The target is an outer membrane protein beta-barrel domain-containing protein from Flavobacteriaceae.

Target sequence: MKNILLFLFGLFYATTFAQTHYAGQYSLGLNYGFVNSGTNYNINVQKLIGNKFFGMRADLDLLKQDYSLAFFGATKYQGNFNSKRVGIAATYSLEKVIPHPFYLQLYIGGIYSNEDLKNFDLPEGAMPSYNRNNFGAYGGTELEFVLFPALSFTGGLKYQNIFKSTIDKEIIFGQVGIKINF

Starting binder sequence: DEIELNAEVDYDEELNTIVIRVQADDLSEEALAAIRALFEELAEERPGAKLNIVLFPENGFFYQRPKKLKLKKV

The predicted pose of the binder on its target:
């Protein structure tokens, strides 16, 4: 009994280490995020370039947020703020600092955001509803826990600075999800 | 004689809108009066300027960087 359990643990442990990241590897990530007053959905693709430490990623982030708005007086109004953001970043892995089956990655890049603000029942003189595009910068961290050769759990923190956004000029939020390596 | 808010002031030139992002717990009647006075001062040079007061929670999952805004009491 005990020897069988040790064998199975050893086999599982060995398969966990068999999926080291490598140069040229592609990844597809799917994440769910927690932002102030809302949620985030993320899809990203990544390629390790030249070696296993450096790469590039592209992110698609959807943010759905409900903000409270005020005007002169005690009445509070609701605004729906939805954004679609596309980012491209350089990535760097800190694999020497953290042991397998964990991988830690940093990324930094530029981001482009389409922002849609819908205000309801606002008084005259309040800011109108709008749809527009804004440019920004973004970056973050990603911790990967490898389950199987091609599948990992991920968690991380993301910072976005959308330079001219009325609502989300600077935000930080967390994401969790899965990563498929191939 | 001033009040201090966790807030920031911004101007959206495209929408001609003065934006004040403030923590919701800081928004009192005194704060609103001070904000009104600030808006009127800023709007003197901006005909048709609009106002948007965006409220964010003090204890969100991840804090915004704290900012301080000092306003005269009204």
């Amino acid at each position: 009994m005990k020897n069988i359990l040790l064998f199975l643990f050893g086999l599982f442990y060995a398969t966990t280490f068999a999926q080291t990241h490598y140069a040229g590897q592609y990844s597809l990530g799917l994440n769910y995020g927690f932002v102030n007053s809302g949620t985030n959905y993320n899809i990203n693709v990544q390629k390790l370039i030249g070696n296993k430490f450096f790469g590039m990623r592209a992110d698609l982030d959807l943010l759905k947020q409900d903000y409270s708005l005020a005007f002169f007086g005690a009445t509070k109004y609701q605004g729906n703020f939805n954004s679609k953001r596309v980012g491209i970043a350089a990535t760097y892995s800190l694999e020497k600092v953290i042991p397998h089956p964990f991988y830690l990655q940093l990324y930094i890049g530029g981001i482009y955001s389409n922002e849609d603000l819908k205000n309801f029942d606002l008084p005259e003189g309040a800011m109108p509803s709008y749809n527009r595009n804004n440019f920004g910068a973004y970056g973050g961290t990603e911790l990967e826990f490898v389950l199987f050769p091609a599948l990992s759990f991920t968690g991380g923190l993301k910072y976005q600075n959308i330079f001219k956004s009325t609502i989300d000029k600077e935000i930080i939020f967390g994401q969790v999800g899965i990563k498929i390596n191939f | 004689d001033e009040i201090e808010l966790n807030a920031e002031v911004d101007y959206d030139e495209e929408l001609n809108t003065i934006v004040i992002r403030v923590q919701a717990d800081d928004l009192s009647e005194e704060a609103l009066a001070a904000i009104r006075a600030l808006f009127e001062e800023l709007a003197e040079e901006r005909p048709g300027a609009k106002l948007n007061i965006v409220l964010f929670p003090e204890n969100g999952f991840f804090y915004q960087r704290p900012k301080k805004l000092k306003l005269k009491k009204v």

All structures and binding outcomes here were predicted computationally, and none was measured in an experiment.

## Trial 1: R36D and F62E

The binder's Arg36, in the first helix, lay against target Phe72, while its loop residue Phe62 rested on target Leu157, Ile172, Phe173 and Gly174. The R36D/F62E variant kept about the same predicted affinity and was not carried forward.

Asp36 only grazed Phe72, which also lost touch with binder Phe39 and Leu51. Glu62 hydrogen-bonded to target Asn36 and lay against Ile171 and Phe173, though near the like charge of Asp168. The new interactions may have offset the lost hydrophobic packing.

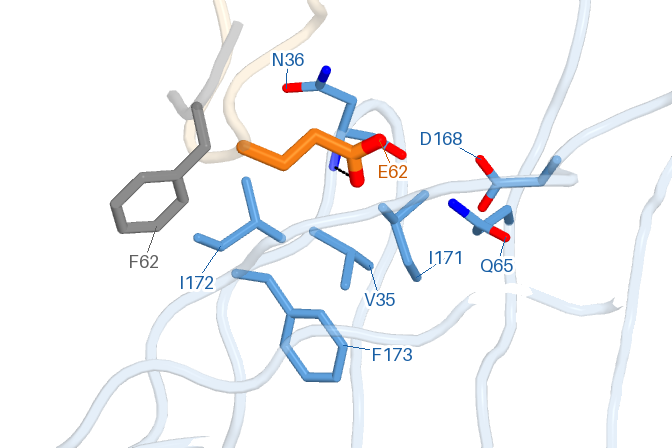
F62E near target Asn36, Asp168, Ile171 and Phe173, with the old side chain gray, the new one orange and target residues blue. In every panel, a dashed line is a polar contact in that particular model; the discussion ignores those that don't recur across predictions.

## Trial 2: L55A

Leu55, on the binder's fourth strand, made a backbone hydrogen bond with target Ser68 and packed against Ser68, Ala70 and Lys76. Under L55A, predicted binding was worse, so the starting design remained the running best.

Alanine kept the backbone bond but none of the packing. Strand pairing alone was apparently not enough here, and a larger side chain was probably needed to cover the target's surface.

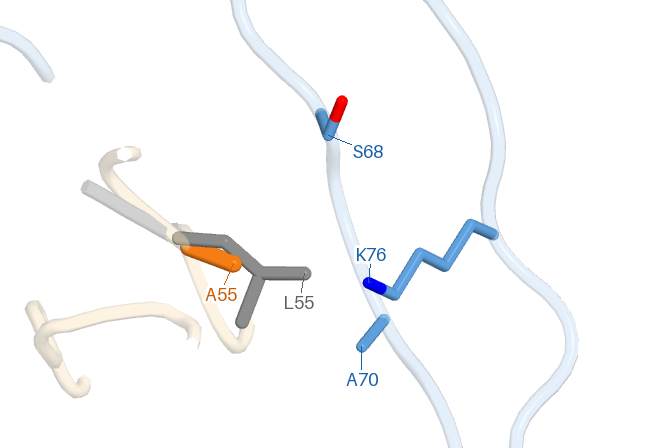
L55A with target Ser68, Ala70 and Lys76.

## Trial 3: V54A

The binder's neighboring Val54 touched target Leu69 and Ile167. Swapping in V54A left an about equally good binder in the prediction, and the running best stood.

Ala54 merely brushed target Tyr67, Ser68 and Leu69. Adjacent side chains point to opposite faces of a strand, and this one seemed to contribute less than Leu55.

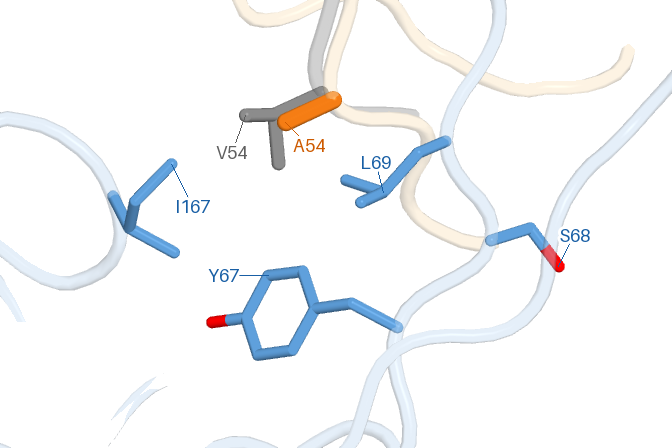
V54A with target Tyr67, Ser68, Leu69 and Ile167.

## Trial 4: T17E

Thr17, on the binder's third strand, sat against target Met127. With T17E, predicted binding held steady, and the mutation was not kept.

Glu17 hardly reached target Ala126 and Met127, while nearby binder Leu15 traded target Tyr130 for Pro128. The threonine contact was probably peripheral enough to spare.

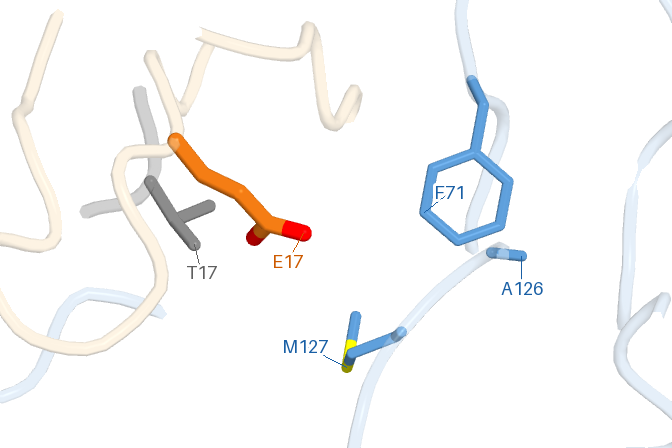
T17E with target Phe71, Ala126 and Met127.

## Trial 5: D10Y and I53F

Asp10, on the binder's second strand, formed a salt bridge with target Lys169. Ile53, on its fourth, paired backbone to backbone with target Ala70 and packed on Ala70 and Phe71. For this binder, D10Y with I53F hindered predicted binding, and both were dropped.

The variant could not be placed on the target with confidence, so there were no reliable new contacts to interpret. Losing the charge pair or crowding the paired strands could each have been responsible.

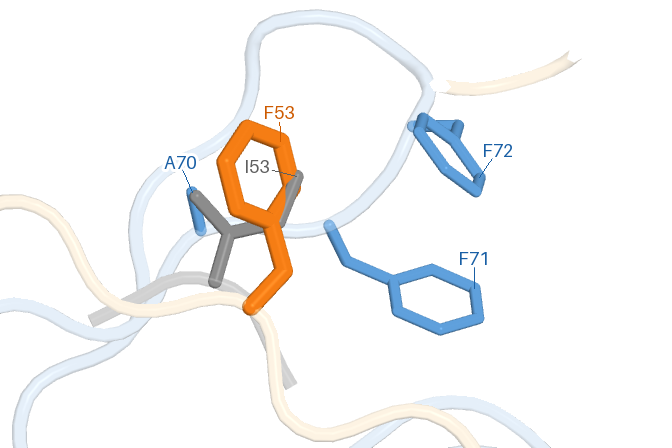
I53F with target Ala70, Phe71 and Phe72.

## Trial 6: I53W and V54S

These mutations replaced binder Ile53, which lay on target Ala70 and Phe71, and Val54, which lay on Leu69 and Ile167. The I53W/V54S variant lost predicted affinity and was set aside.

Trp53 still touched Ala70 and Phe71, and Ser54 met target Tyr67, but the backbone pairing at position 53 was gone and binder Leu55 came off Ser68 and Ala70. Since alanine had been tolerated at 54, I suspect the bulky indole disturbed the pairing, although a polar serine may also have contributed.

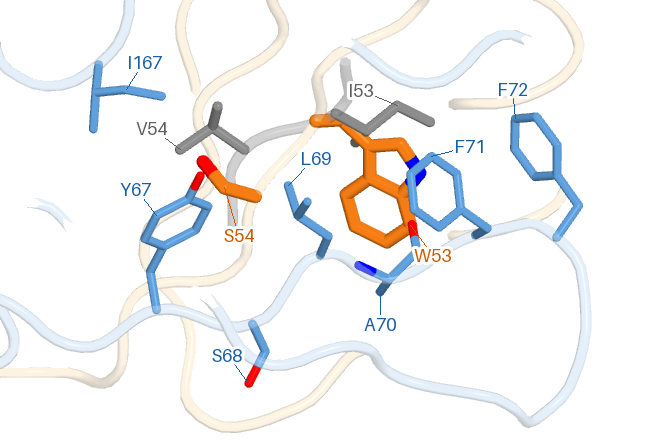
I53W and V54S with target Tyr67 through Phe72 and Ile167.

## Trial 7: L15E and F61G

Both sites were in binder loops, where Leu15 packed against target Met127 and Tyr130 and Phe61 had no consistent target contact. Under L15E and F61G, predicted binding was essentially unaffected, and neither was adopted.

Glu15 formed a salt bridge with target Arg132, and Gly61 skimmed target Val35 and Ser37. The charge pair may have compensated for the leucine's packing, suggesting that position 15 did not have to be hydrophobic.

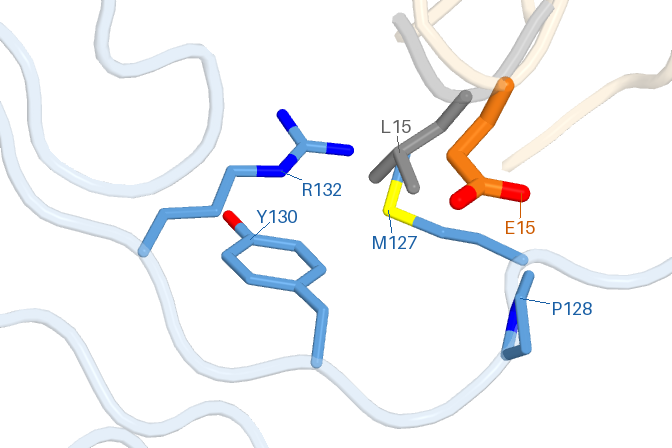
L15E with target Met127, Pro128, Tyr130 and Arg132.

## Trial 8: L55Y and F56H

On the binder's fourth strand, Leu55 covered target Ser68, Ala70 and Lys76, whereas Phe56 made no lasting contact. Swapping in L55Y and F56H gave a stronger predicted binder, which became the running best.

Tyr55 retained the leucine's packing partners and its backbone bond to Ser68. His56 packed against target Tyr67 and hydrogen-bonded to the backbone of Ile167, something a phenylalanine side chain cannot do. Binder Asp25 and Asp26 also engaged target Lys76, through a backbone hydrogen bond and a salt bridge respectively. These added polar contacts plausibly explained the gain, but neither mutation was tested alone.

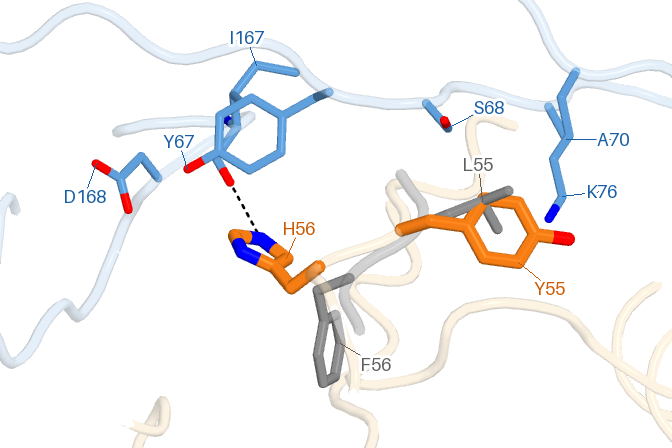
L55Y and F56H with target Tyr67, Ser68, Ala70, Lys76, Ile167 and Asp168.

## Trial 9: L15N

In the running best, the binder's Leu15 touched target Met127, Pro128 and Tyr130. With L15N, predicted binding improved, and the mutation joined Tyr55 and His56 in the running best.

Asn15 kept only the Pro128 contact. Elsewhere, binder Glu14 settled against target Arg132, Lys50 hydrogen-bonded to the backbone of target Gly125, and His56 reached target Asp168, while the salt bridge from Asp10 to target Lys169 disappeared. The asparagine's own contacts did not explain the gain, though a small polar residue may have let the loop sit more comfortably.

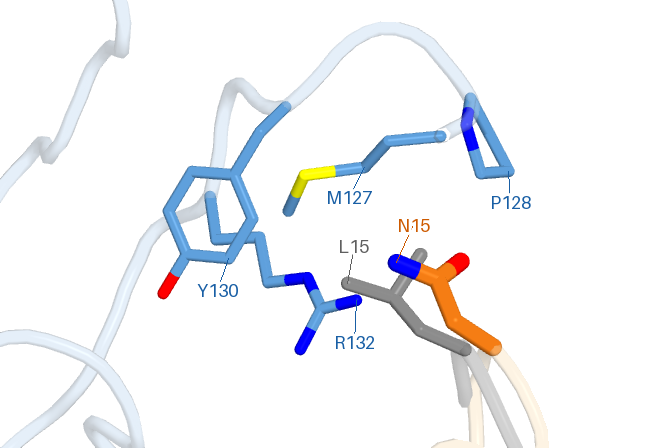
L15N with target Met127, Pro128, Tyr130 and Arg132.

## Trial 10: F61I and Y63P

By this point the binder's Phe61 packed on target Phe34 and made a backbone hydrogen bond to Asn36, while Tyr63, in the same loop, scarcely touched target Ile172. Together, F61I and Y63P helped predicted binding, and both entered the running best.

Ile61 kept the hydrogen bond but gave up Phe34, and Pro63 was as detached as the tyrosine. The gains were nearby: binder Gln64 bonded to the backbone of target Ile172, and Arg65 packed against target Glu170. Proline and beta-branched isoleucine both restrict the backbone, so the pair may have held the loop in a more suitable shape.

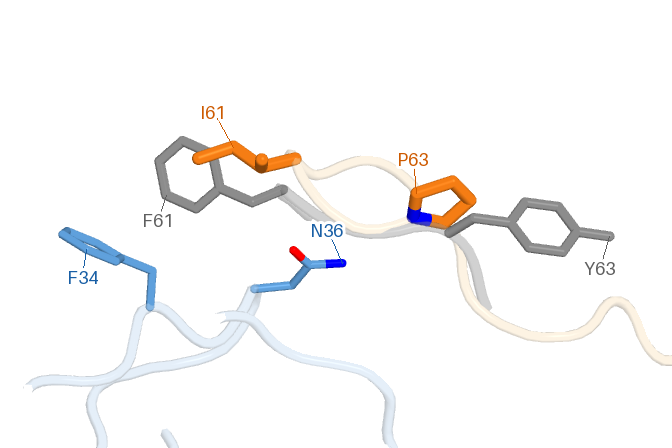
F61I and Y63P with target Phe34 and Asn36.

## Trial 11: D25Q and F62V

The backbone of binder loop residue Asp25 hydrogen-bonded to target Lys76. Binder Phe62 now spanned target Phe34, Leu157, Phe173 and Gly174, with a backbone bond to Asn36. The D25Q/F62V variant lost predicted affinity and was discarded.

Gln25 preserved its bond, though without a negative charge near the lysine. Val62 touched Leu157, Ile172 and Phe173 but not Phe34 or Gly174, and both it and Ile61 let go of Asn36. Losing that anchorage may have mattered, since the tolerated Glu62 had retained Asn36, but the two mutations could not be separated.

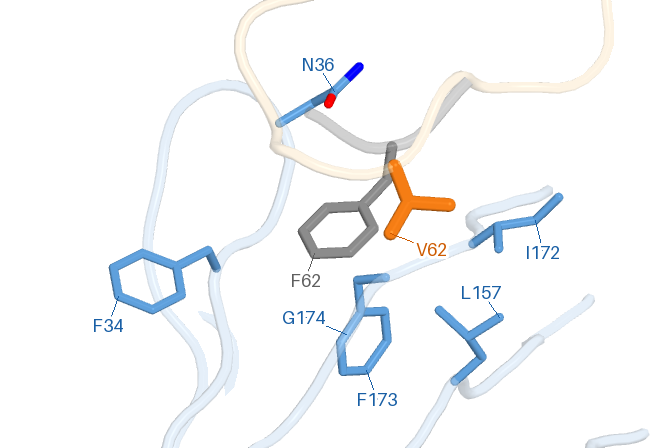
F62V with target Phe34, Asn36, Leu157 and Ile172 through Gly174.

## Trial 12: D12T and R65Y

Asp12, on the binder's second strand, formed a salt bridge with target Arg132 and touched Thr166. Its loop residue Arg65 formed another with target Glu170. Under D12T and R65Y, predicted binding was far worse, and the running best was unchanged.

Thr12 held only Thr166, and Tyr65 just grazed target Ile167. Both salt bridges were lost, as was the one from binder Glu14 to Arg132. Removing complementary charges at separate sites probably explained the large drop, though their shares were unknown.

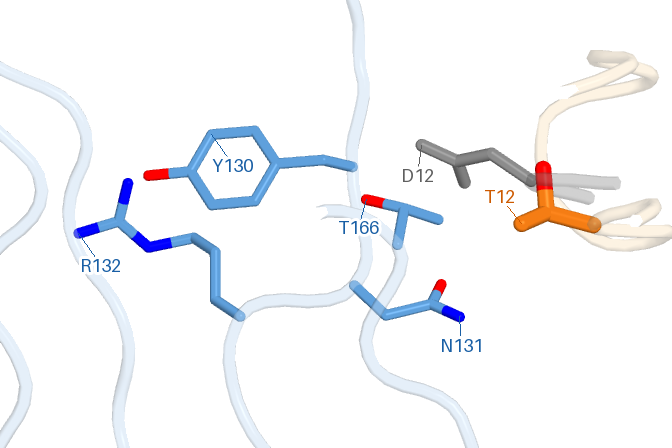
D12T with target Tyr130, Asn131, Arg132 and Thr166.

## Trial 13: N52V

Asn52, on the binder's fourth strand, lay against target Phe71 and Met127. Swapping in N52V left the binder about as good in the prediction, and asparagine was retained.

Val52 kept Phe71 but lost Met127, and binder Val54 picked up target Tyr67. Valine suits both a strand and hydrophobic neighbors, but here it appeared only to exchange one modest contact for another.

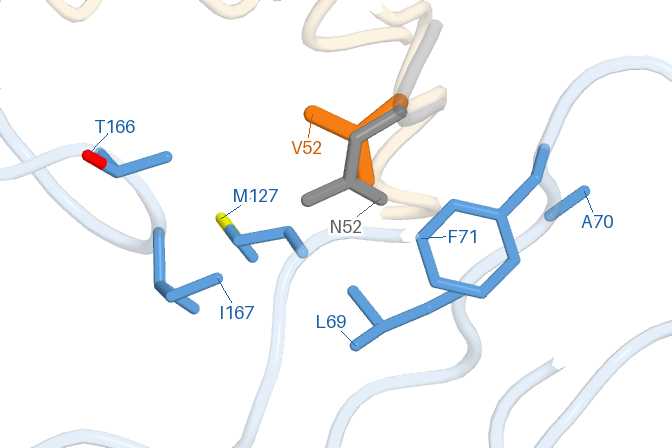
N52V with target Leu69, Ala70, Phe71, Met127, Thr166 and Ile167.

## Trial 14: F39I and K50W

Phe39, in the binder's first helix, packed on target Phe72, and Lys50, on its fourth strand, hydrogen-bonded to the backbone of target Gly125. With F39I and K50W, predicted binding deteriorated, so neither was kept.

Ile39 barely reached Phe72, and Trp50 lay on Gly125 and Ala126 without the hydrogen bond. Either change could have been costly, although the contact between Phe39 and Phe72 had vanished in the first trial with no net penalty.

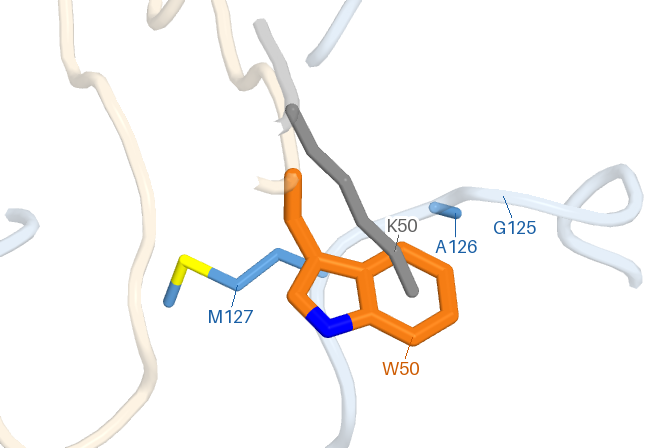
K50W with target Gly125, Ala126 and Met127.

## Trial 15: R21T and F62L

Arg21, on the binder's third strand, hydrogen-bonded to the backbone of target Thr166 and packed along Thr166 and Lys169. Binder Phe62 covered target Phe34, Leu157, Phe173 and Gly174 and bonded to Asn36. For this binder, R21T with F62L greatly hindered predicted binding, and the pair was rejected.

Thr21 only brushed Thr166 and Ile167, while Leu62, like valine, lost Phe34, Gly174 and Asn36. New salt bridges from binder Glu8 and Asp10 to Lys169 did not make up the difference. The steeper fall than in trial 11 hinted that the arginine's long reach mattered, though this was never isolated.

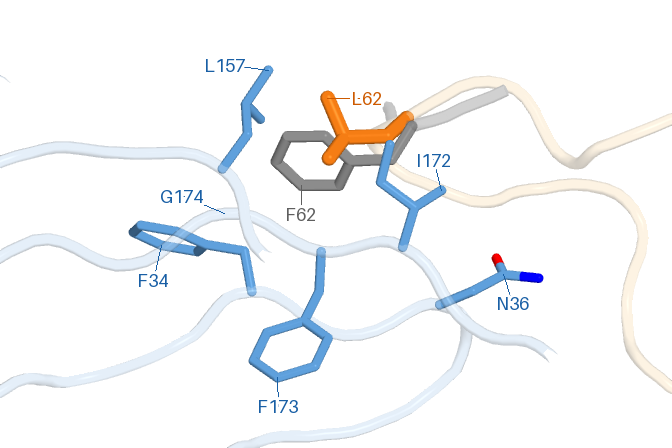
F62L with target Phe34, Asn36, Leu157 and Ile172 through Gly174.

## Trial 16: P63V and R65L

In the binder's loop, Pro63 hardly touched target Ile172, and Arg65 packed and formed a salt bridge with target Glu170. The P63V/R65L variant lost predicted affinity and was not taken forward.

Val63 remained marginal, Leu65 found no stable partner, and binder Gln64 lost its hold on Ile172. The missing charge pair and a looser loop were both plausible causes.

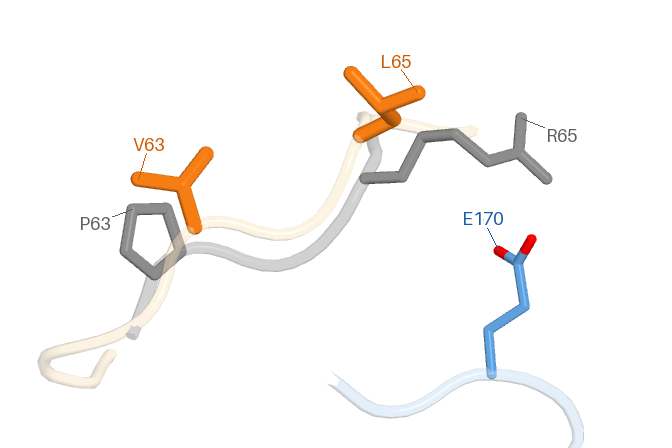
R65L and P63V with target Glu170.

## What the target wants from a binder

The best design came from trial 10 and carried L15N, L55Y, F56H, F61I and Y63P. It was predicted to bind far better than the start, with a confidently modelled interface.

Final binder sequence: DEIELNAEVDYDEENNTIVIRVQADDLSEEALAAIRALFEELAEERPGAKLNIVYHPENGIFPQRPKKLKLKKV

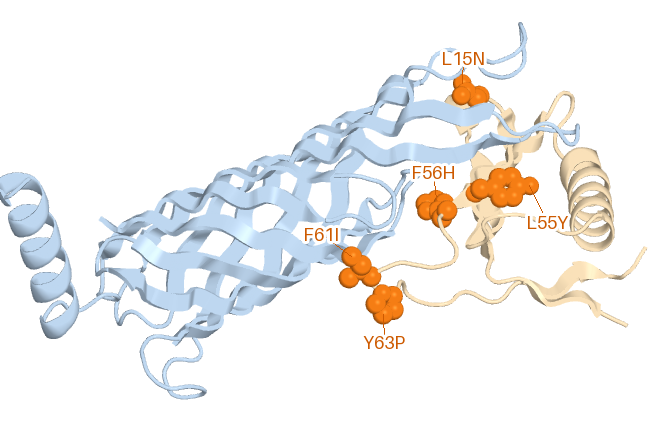
The final complex, with the target pale blue, the binder pale orange and side chains that differ from the start as orange spheres.

The predictions favored a binder strand paired with target Ser68 and Ala70. On that strand, they preferred isoleucine at 53 and a substantial side chain at 55, best of all tyrosine alongside His56, which reached target Tyr67 and Ile167. Binder positions 17, 52 and 54 were more forgiving, and asparagine beat leucine at 15.

Around the strand, they favored acidic binder residues at 12 and 14 facing target Arg132, Arg21 reaching the Thr166 backbone, and Arg65 facing Glu170. They also favored Ile61 and Pro63 flanking Phe62, whose ring covered target Phe34, Leu157 and Phe173 while the loop's backbone held Asn36.

The changes to avoid were alanine at 55, large aromatics at 53, aliphatic residues at 62, the F39I/K50W pair, and loss of the charged side chains at 12, 21 and 65. All but the first of these warnings came from paired mutations, so the blame on any single position remains an inference.